Researcher: The target is a GNAT-family acetyltransferase from Thermoactinomycetaceae: MIQKLDIHNPEIAQKLLDIQIPAYQVEATIIGSTEIPHLQDTVEKIQSSNEMFFGYWEEKSLAGAISFLIESNVVDIHRLVVSPAYFRQGIGAKLLSFLLAKPIRTTKYIVHTGAKNIPAKRLYEKFGFKEIGQMEVAPNLSLSRLEKEVD

The starting binder is a nanobody: QVQLQESGGGLVQAGSSLRLACAATGSNFRDTFFGWYRQAPGKQRGMVAIILKGGSTAYADSVKGRFTISRDNAKNTVYLQMNSLKPEDTATYYCHAAVWLYDDGSTSSGHYWGQGTQVTVSS

Computed backbone of the complex, before any changes:
Amino acid sequence: MIQKLDIHNPEIAQKLLDIQIPAYQVEATIIGSTEIPHLQDTVEKIQSSNEMFFGYWEEKSLAGAISFLIESNVVDIHRLVVSPAYFRQGIGAKLLSFLLAKPIRTTKYIVHTGAKNIPAKRLYEKFGFKEIGQMEVAPNLSLSRLEKEVD
Amino acid sequence: QVQLQESGGGLVQAGSSLRLACAATGSNFRDTFFGWYRQAPGKQRGMVAIILKGGSTAYADSVKGRFTISRDNAKNTVYLQMNSLKPEDTATYYCHAAVWLYDDGSTSSGHYWGQGTQVTVSS
């Protein structure tokens, strides 16, 4: 069940952080870097975000989440995380499909992910995203930019 | 064509606080990744803090818990709040921007640096 997350409720924000940290630890292993910014998030930083959050619920457990901003008719995906306890159940694809199916007035979707995070890039590419380039944003941290145009 | 101008440096006593600012012009600020770097005499320029366009941050171990990077997209400004300053923090502090550049039919990336602002911490 995919539902909007009330991130201003500290219990919900903590549930998100509880899946986000382990999920990004797995990404850190894939890309070979331990200085991934999302690993240093806090409940307070999540609550102060202007992002819209949607969660995938397995009964009372938060299994995954997606977040994004909409700006100038562009949807910028900021997070797509799945709890490691729920890997290999297609939850990431379900969350991304849910976002793409929303009736949002937009001209394109963008996302940044680790340049070496091949599994994430393959997921986005399955949904019509194309990698347009890579950029080193910090020492030992390069990001790929992927875009999906909406016609 | 991105221009970065730092301000807020100065001479302070150990234990004091300073707030650096970096005004950015000539770019799509919201589609830009920012960082603060520093270079002490005789040392290489090192990363201090970075901030993603979504607000997530990372810090060098030597400043974690004492420094806070933030961004104000409405003012096109990036800040570094520096608390509990130590003599070891004495350096020239540089603002860095990593930005996507669009030229008709192509997309590339660019890296831009400010001229630096001096922070001196006396014991």

How does it sit?

Modeller: Its CDR1 and CDR3 lie against the target's strands, around His112, Met135 and Arg145. CDR2 reaches the helical stretch at target Pro37, and the framework covers target Pro139. Numbering is sequential along each chain, not an antibody scheme. All structures and binding effects here are model predictions, not experimental findings.

Researcher: The first step is G54H, T57V and A98F. Gly54 grazes target Glu51 and His78, Thr57 hydrogen-bonds to target Lys45, and Ala98 packs on target Met135. Is the variant predicted to bind better?

Modeller: No, far worse, with no reliable pose. Larger side chains may crowd the interface, but the substitutions can't be separated. The start remains the working design.

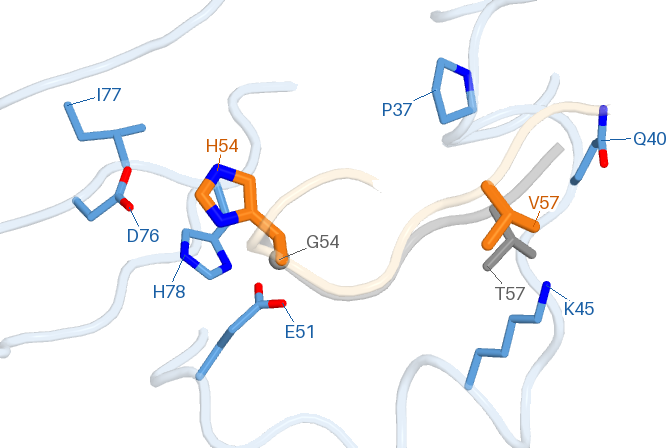
G54H and T57V near target Lys45, Glu51 and His78, with old side chains gray, new ones orange and target residues blue. Throughout, dashed lines are the polar contacts of just the one model drawn; the text goes by what most predictions agree on, which may be fewer bonds.

Researcher: Next come L52D, A98P and Y102D. Leu52 touches target Pro37, Ala98 meets target Met135, and Tyr102 hydrogen-bonds to target Arg145. Is predicted binding gained or reduced?

Modeller: Greatly reduced, without a trustworthy pose. Proline might distort the base of CDR3, though any of them could be responsible.

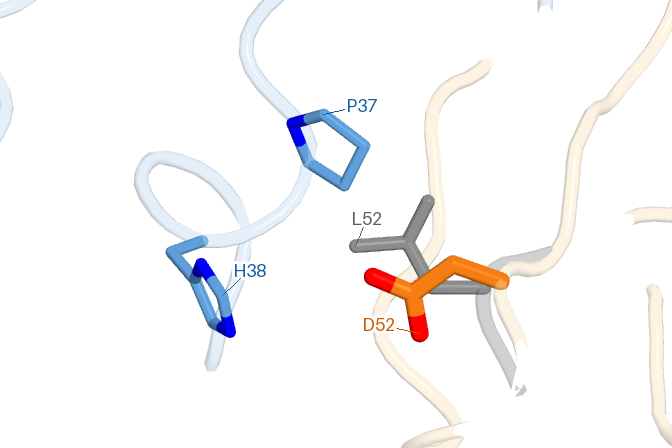
L52D overlaid on the earlier pose, beside target Pro37 and His38.

Researcher: Take D31E, S56T and Y102S. Asp31 and Tyr102 engage target Arg145, while Ser56 touches target Pro37 and hydrogen-bonds to His38 and Asp41. Do they cost any predicted binding?

Modeller: Yes, binding is lost. The Asp31 salt bridge and those hydrogen bonds disappear, and Glu31 sits near the target's acidic Glu71 and Asp76, probably adding repulsion.

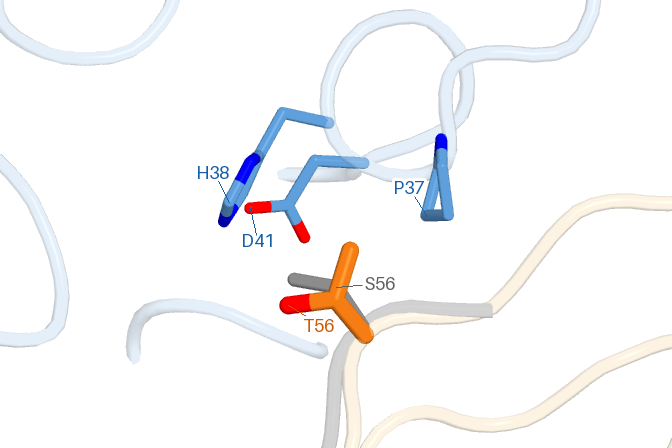
S56T beside target Pro37, His38 and Asp41.

Researcher: With V99I and Y102H, where Val99 brushes target Met135 and Tyr102 bonds to target Arg145, is modelled binding stronger or weaker?

Modeller: Neither, about equal, so the working design stays. Ile99 still brushes Met135, and His102 only grazes target Ile132. The tyrosine's hydrogen bond seems dispensable.

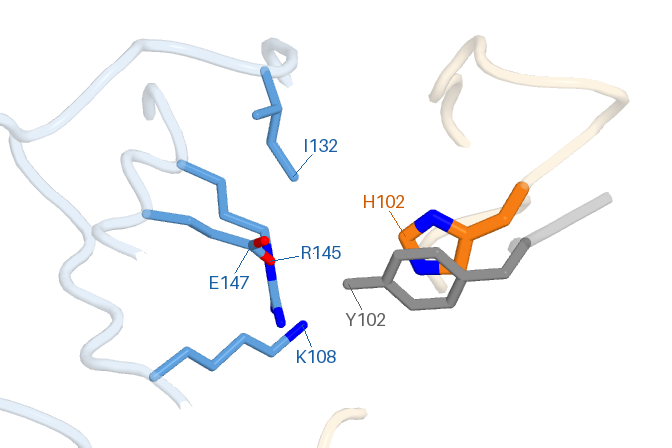
Y102H near target Ile132, Arg145 and Glu147.

Researcher: Consider S56D, A98G and G110R. Ser56 bonds to target His38 and Asp41, Ala98 touches target Met135, and Gly110 has no lasting contact. Should I expect binding to stay intact or change?

Modeller: Expect a change, much for the worse, with no dependable pose. Repulsion between Asp56 and target Asp41 is one possibility.

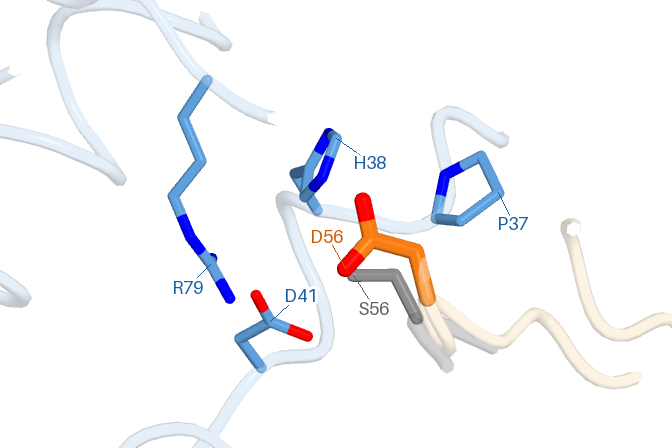
S56D overlaid on the earlier pose, near target His38 and Asp41.

Researcher: Lys53 forms a salt bridge with target Asp76, and both packs on and hydrogen-bonds to target His112, close to the like-charged Arg145. Is K53R predicted to bind better?

Modeller: Yes, better, and it becomes the working design. Arginine keeps the same partners, while binder Arg30 and Ser56 lose some packing, so the contacts don't explain the gain. Its broad guanidinium group may fit the site better.

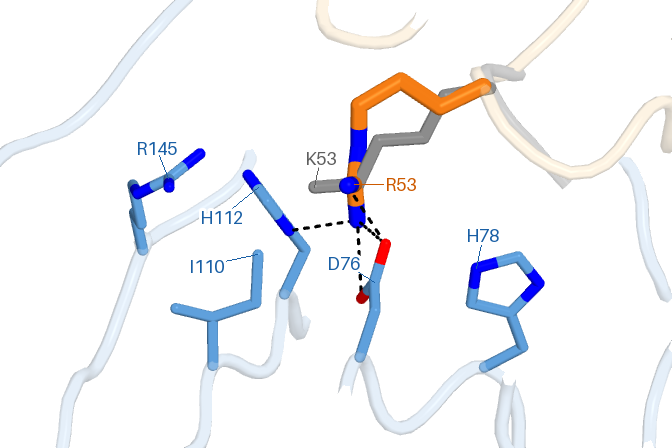
K53R among target Asp76, His112 and Arg145.

Researcher: Now R53S, S56G and W100L. Arg53 pairs with target Asp76, and Ser56 bonds to target His38. Trp100 bonds to target His112 and covers Gly133 through Met135 and Arg145. Is computed binding gained or reduced?

Modeller: Sharply reduced, and no convincing pose emerges. Shrinking all three probably removes too much packing and polar contact.

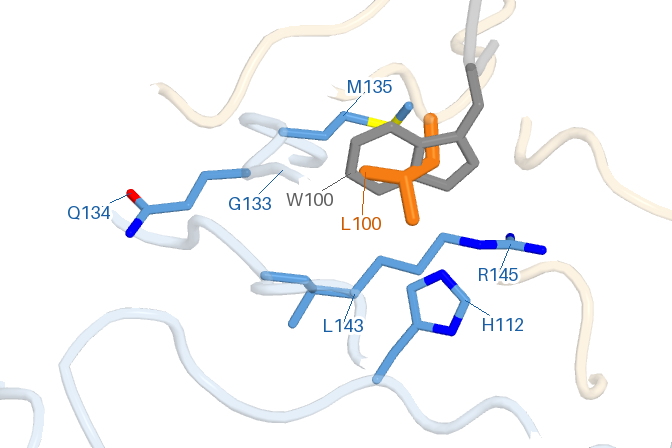
W100L overlaid on the earlier pose, near target His112, Met135 and Arg145.

Researcher: Arg53 engages target Asp76 and His112, while Ser106 has no regular partner. Do R53K and S106D cost any predicted binding?

Modeller: Yes, it falls. Lysine keeps the salt bridge and packing but misses the His112 hydrogen bond here, and Asp106 finds no partner. This fits the preference for arginine, although Asp106 could contribute.

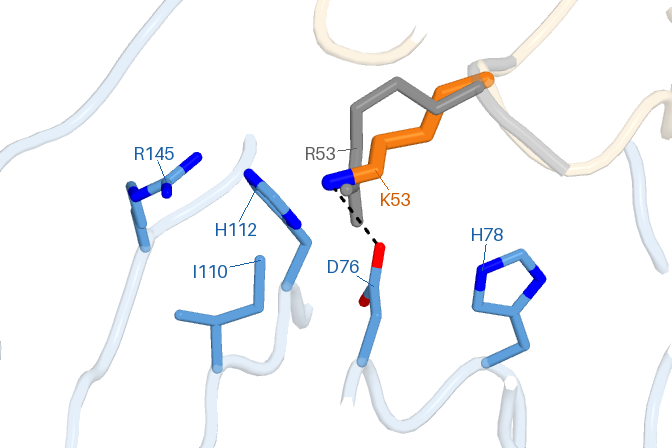
R53K among target Asp76, His112 and Arg145.

Researcher: Phe33 rests on target His112, Met135, Val137 and Leu143. Is the F33Y variant's predicted binding stronger or weaker?

Modeller: Weaker. Tyrosine trades packing on His112 for a hydrogen bond to it. In this setting, that may be a poor exchange on a largely hydrophobic patch.

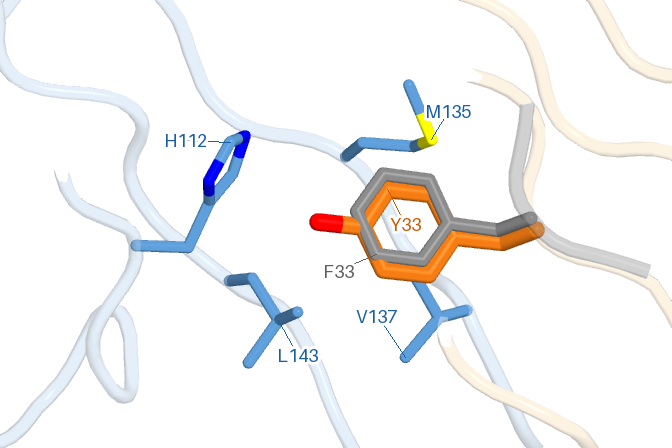
F33Y against target His112, Met135, Val137 and Leu143.

Researcher: What about R30P, V99E and Y102I? Arg30 forms a salt bridge with target Glu71, Val99 skims target Met135, and Tyr102 bonds to target Arg145. Should I expect binding to hold or change?

Modeller: Expect a large change for the worse, with no credible pose. Losing the salt bridge or stiffening CDR1 could matter, but neither is isolated.

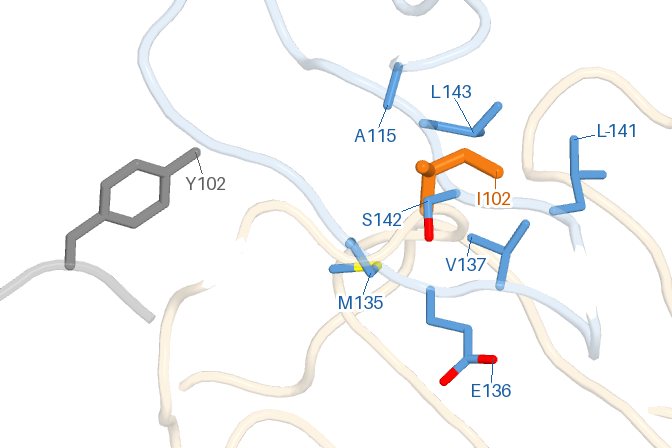
Y102I overlaid on the earlier pose, with target Met135, Val137 and Leu143.

Researcher: Phe33 covers the target's Met135 patch, and Ile50 touches target Pro37 and Ala138. Is binding predicted to be better with F33L and I50V?

Modeller: No, far worse. Leu33 reaches only Met135 and Val137, Val50 just grazes Val137, and binder Tyr37 loses target Pro139. The smaller side chains probably leave the interface underfilled.

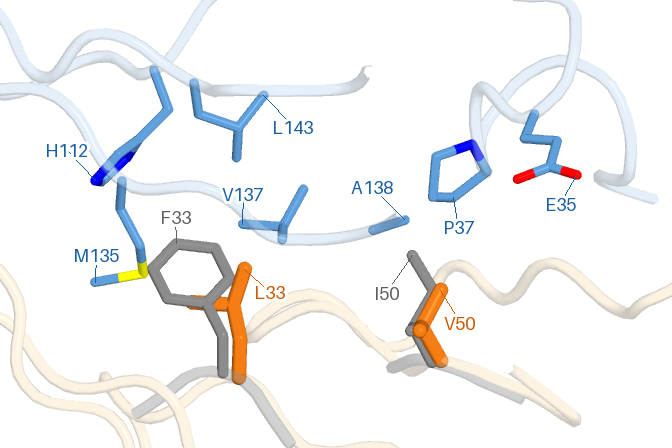
F33L and I50V near target Pro37, Met135 and Val137.

Researcher: Trp100 spans target His112, Gly133 through Met135, and Arg145. Is modelled binding gained or reduced with W100Y?

Modeller: Reduced. Tyrosine keeps the His112 hydrogen bond but loses Gly133 and Gln134, while binder Thr107 gains a bond to target Ile132's backbone. The wider indole ring apparently covers this strand better.

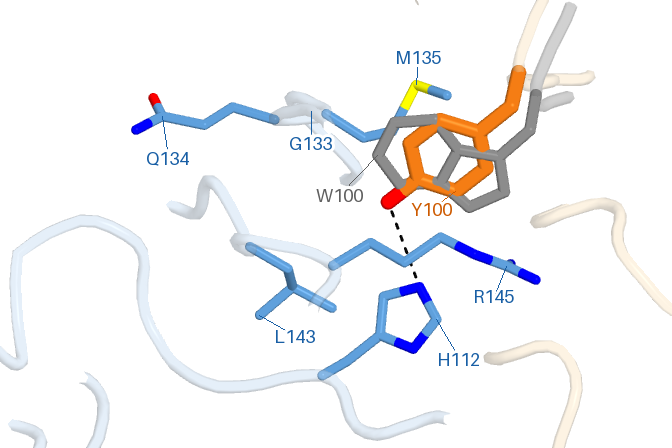
W100Y near target His112, Gly133, Gln134 and Met135.

Researcher: Now F33Y with T57A. Phe33 sits on the target's Met135 patch, and Thr57 bonds to target Lys45. Is there a predicted cost?

Modeller: No, it gains binding and becomes the working design. Tyr33 keeps all the phenylalanine's packing, and Ala57 lightly touches target Pro37, Gln40 and Asp41. The binder's Gly55 backbone now bonds to Lys45, though Ser56 loses its bond to target His38. Since F33Y alone does worse, the gain likely needs T57A, perhaps by letting CDR2 resettle.

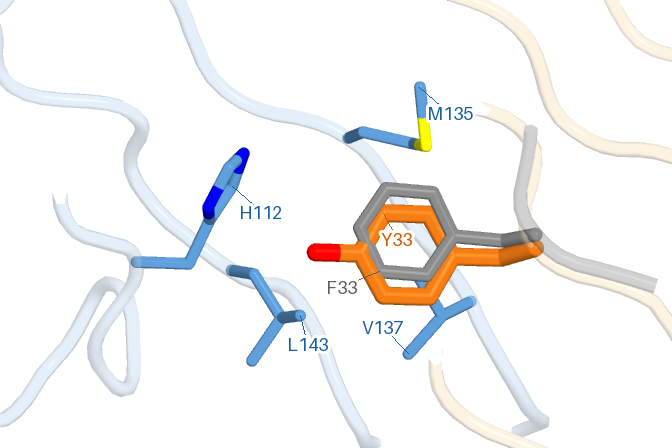
F33Y beside target His112, Met135, Val137 and Leu143.

Researcher: Take I50N, L52D and Y102R. Ile50 and Leu52 touch target Pro37, Ile50 also meets Ala138, and Tyr102 bonds to target Arg145. Is predicted binding stronger or weaker?

Modeller: Stronger, and all three enter the working design. Asn50 keeps Ala138, Asp52 keeps Pro37, and binder Ala98 adds packing on target Val137. Arg102 forms a salt bridge with target Glu147, which may outweigh the nearby positive Lys108 and Arg145, but the credit can't be divided. L52D is evidently tolerable in this combination.

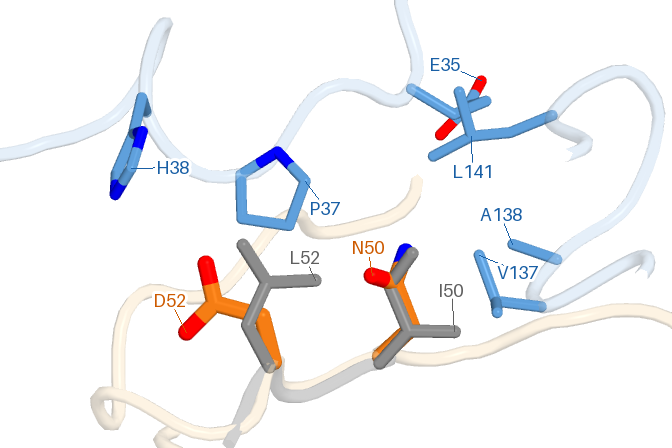
I50N and L52D near target Pro37 and Ala138.

Researcher: Tyr33 lies on target His112, Met135, Val137 and Leu143. Should I expect Y33N to leave binding intact or change it?

Modeller: Expect a change, far for the worse. Asparagine only grazes Val137 and Leu143, and binder Asn50 loses target Ala138. A small polar group probably can't replace the ring.

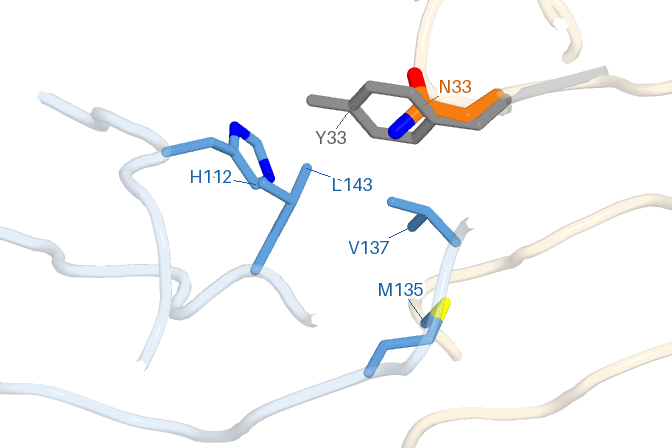
Y33N near target His112, Met135, Val137 and Leu143.

Researcher: His111 packs against target Glu136. Is H111K predicted to bind better?

Modeller: No, worse, even though lysine keeps that packing and adds a salt bridge to Glu136. The contacts don't explain the drop.

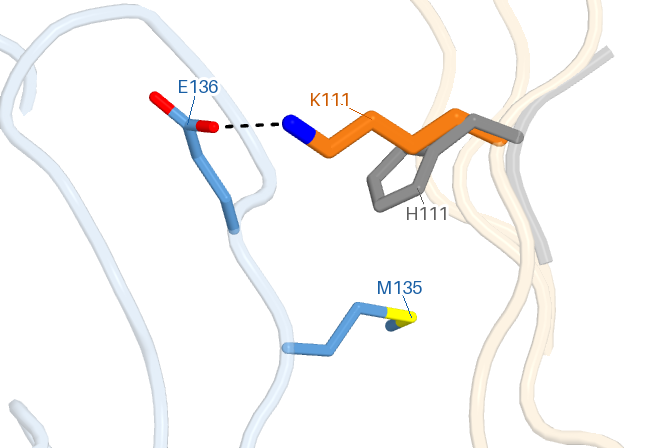
H111K beside target Met135 and Glu136.

Researcher: Which design comes out best overall?

Modeller: The one carrying F33Y, I50N, L52D, K53R, T57A and Y102R. It is predicted to bind far better than the start, with a confidently modelled interface: QVQLQESGGGLVQAGSSLRLACAATGSNFRDTYFGWYRQAPGKQRGMVANIDRGGSAAYADSVKGRFTISRDNAKNTVYLQMNSLKPEDTATYYCHAAVWLRDDGSTSSGHYWGQGTQVTVSS

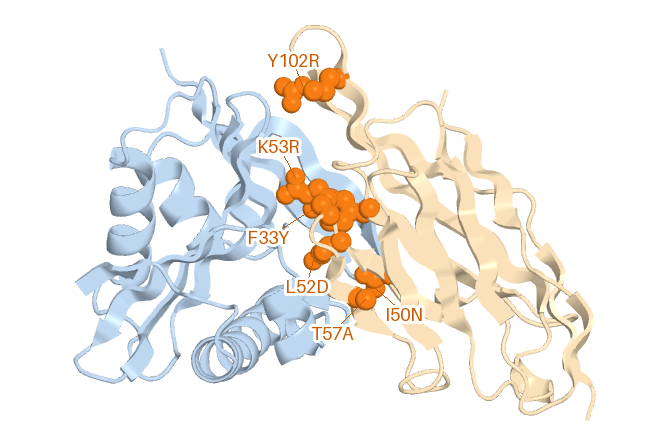
The final complex, with the target pale blue, the binder pale orange and substituted side chains as orange spheres.

Researcher: What does this target want from a binder?

Modeller: The predictions favor aromatic cover over its His112 and Met135 surface: tryptophan at binder position 100, and phenylalanine at 33, or tyrosine when paired with Ala57. Around that they favor complementary charges, with binder Arg53 facing target Asp76, Arg30 facing Glu71 and Asp31 facing Arg145. Arg102, facing target Glu147, is favored together with Asn50 and Asp52.

They argue against shrinking the aromatics at 33 and 100, or assuming that an added salt bridge helps. Binder Ser56 and Ala98 look safest kept, though they are only ever replaced alongside other substitutions.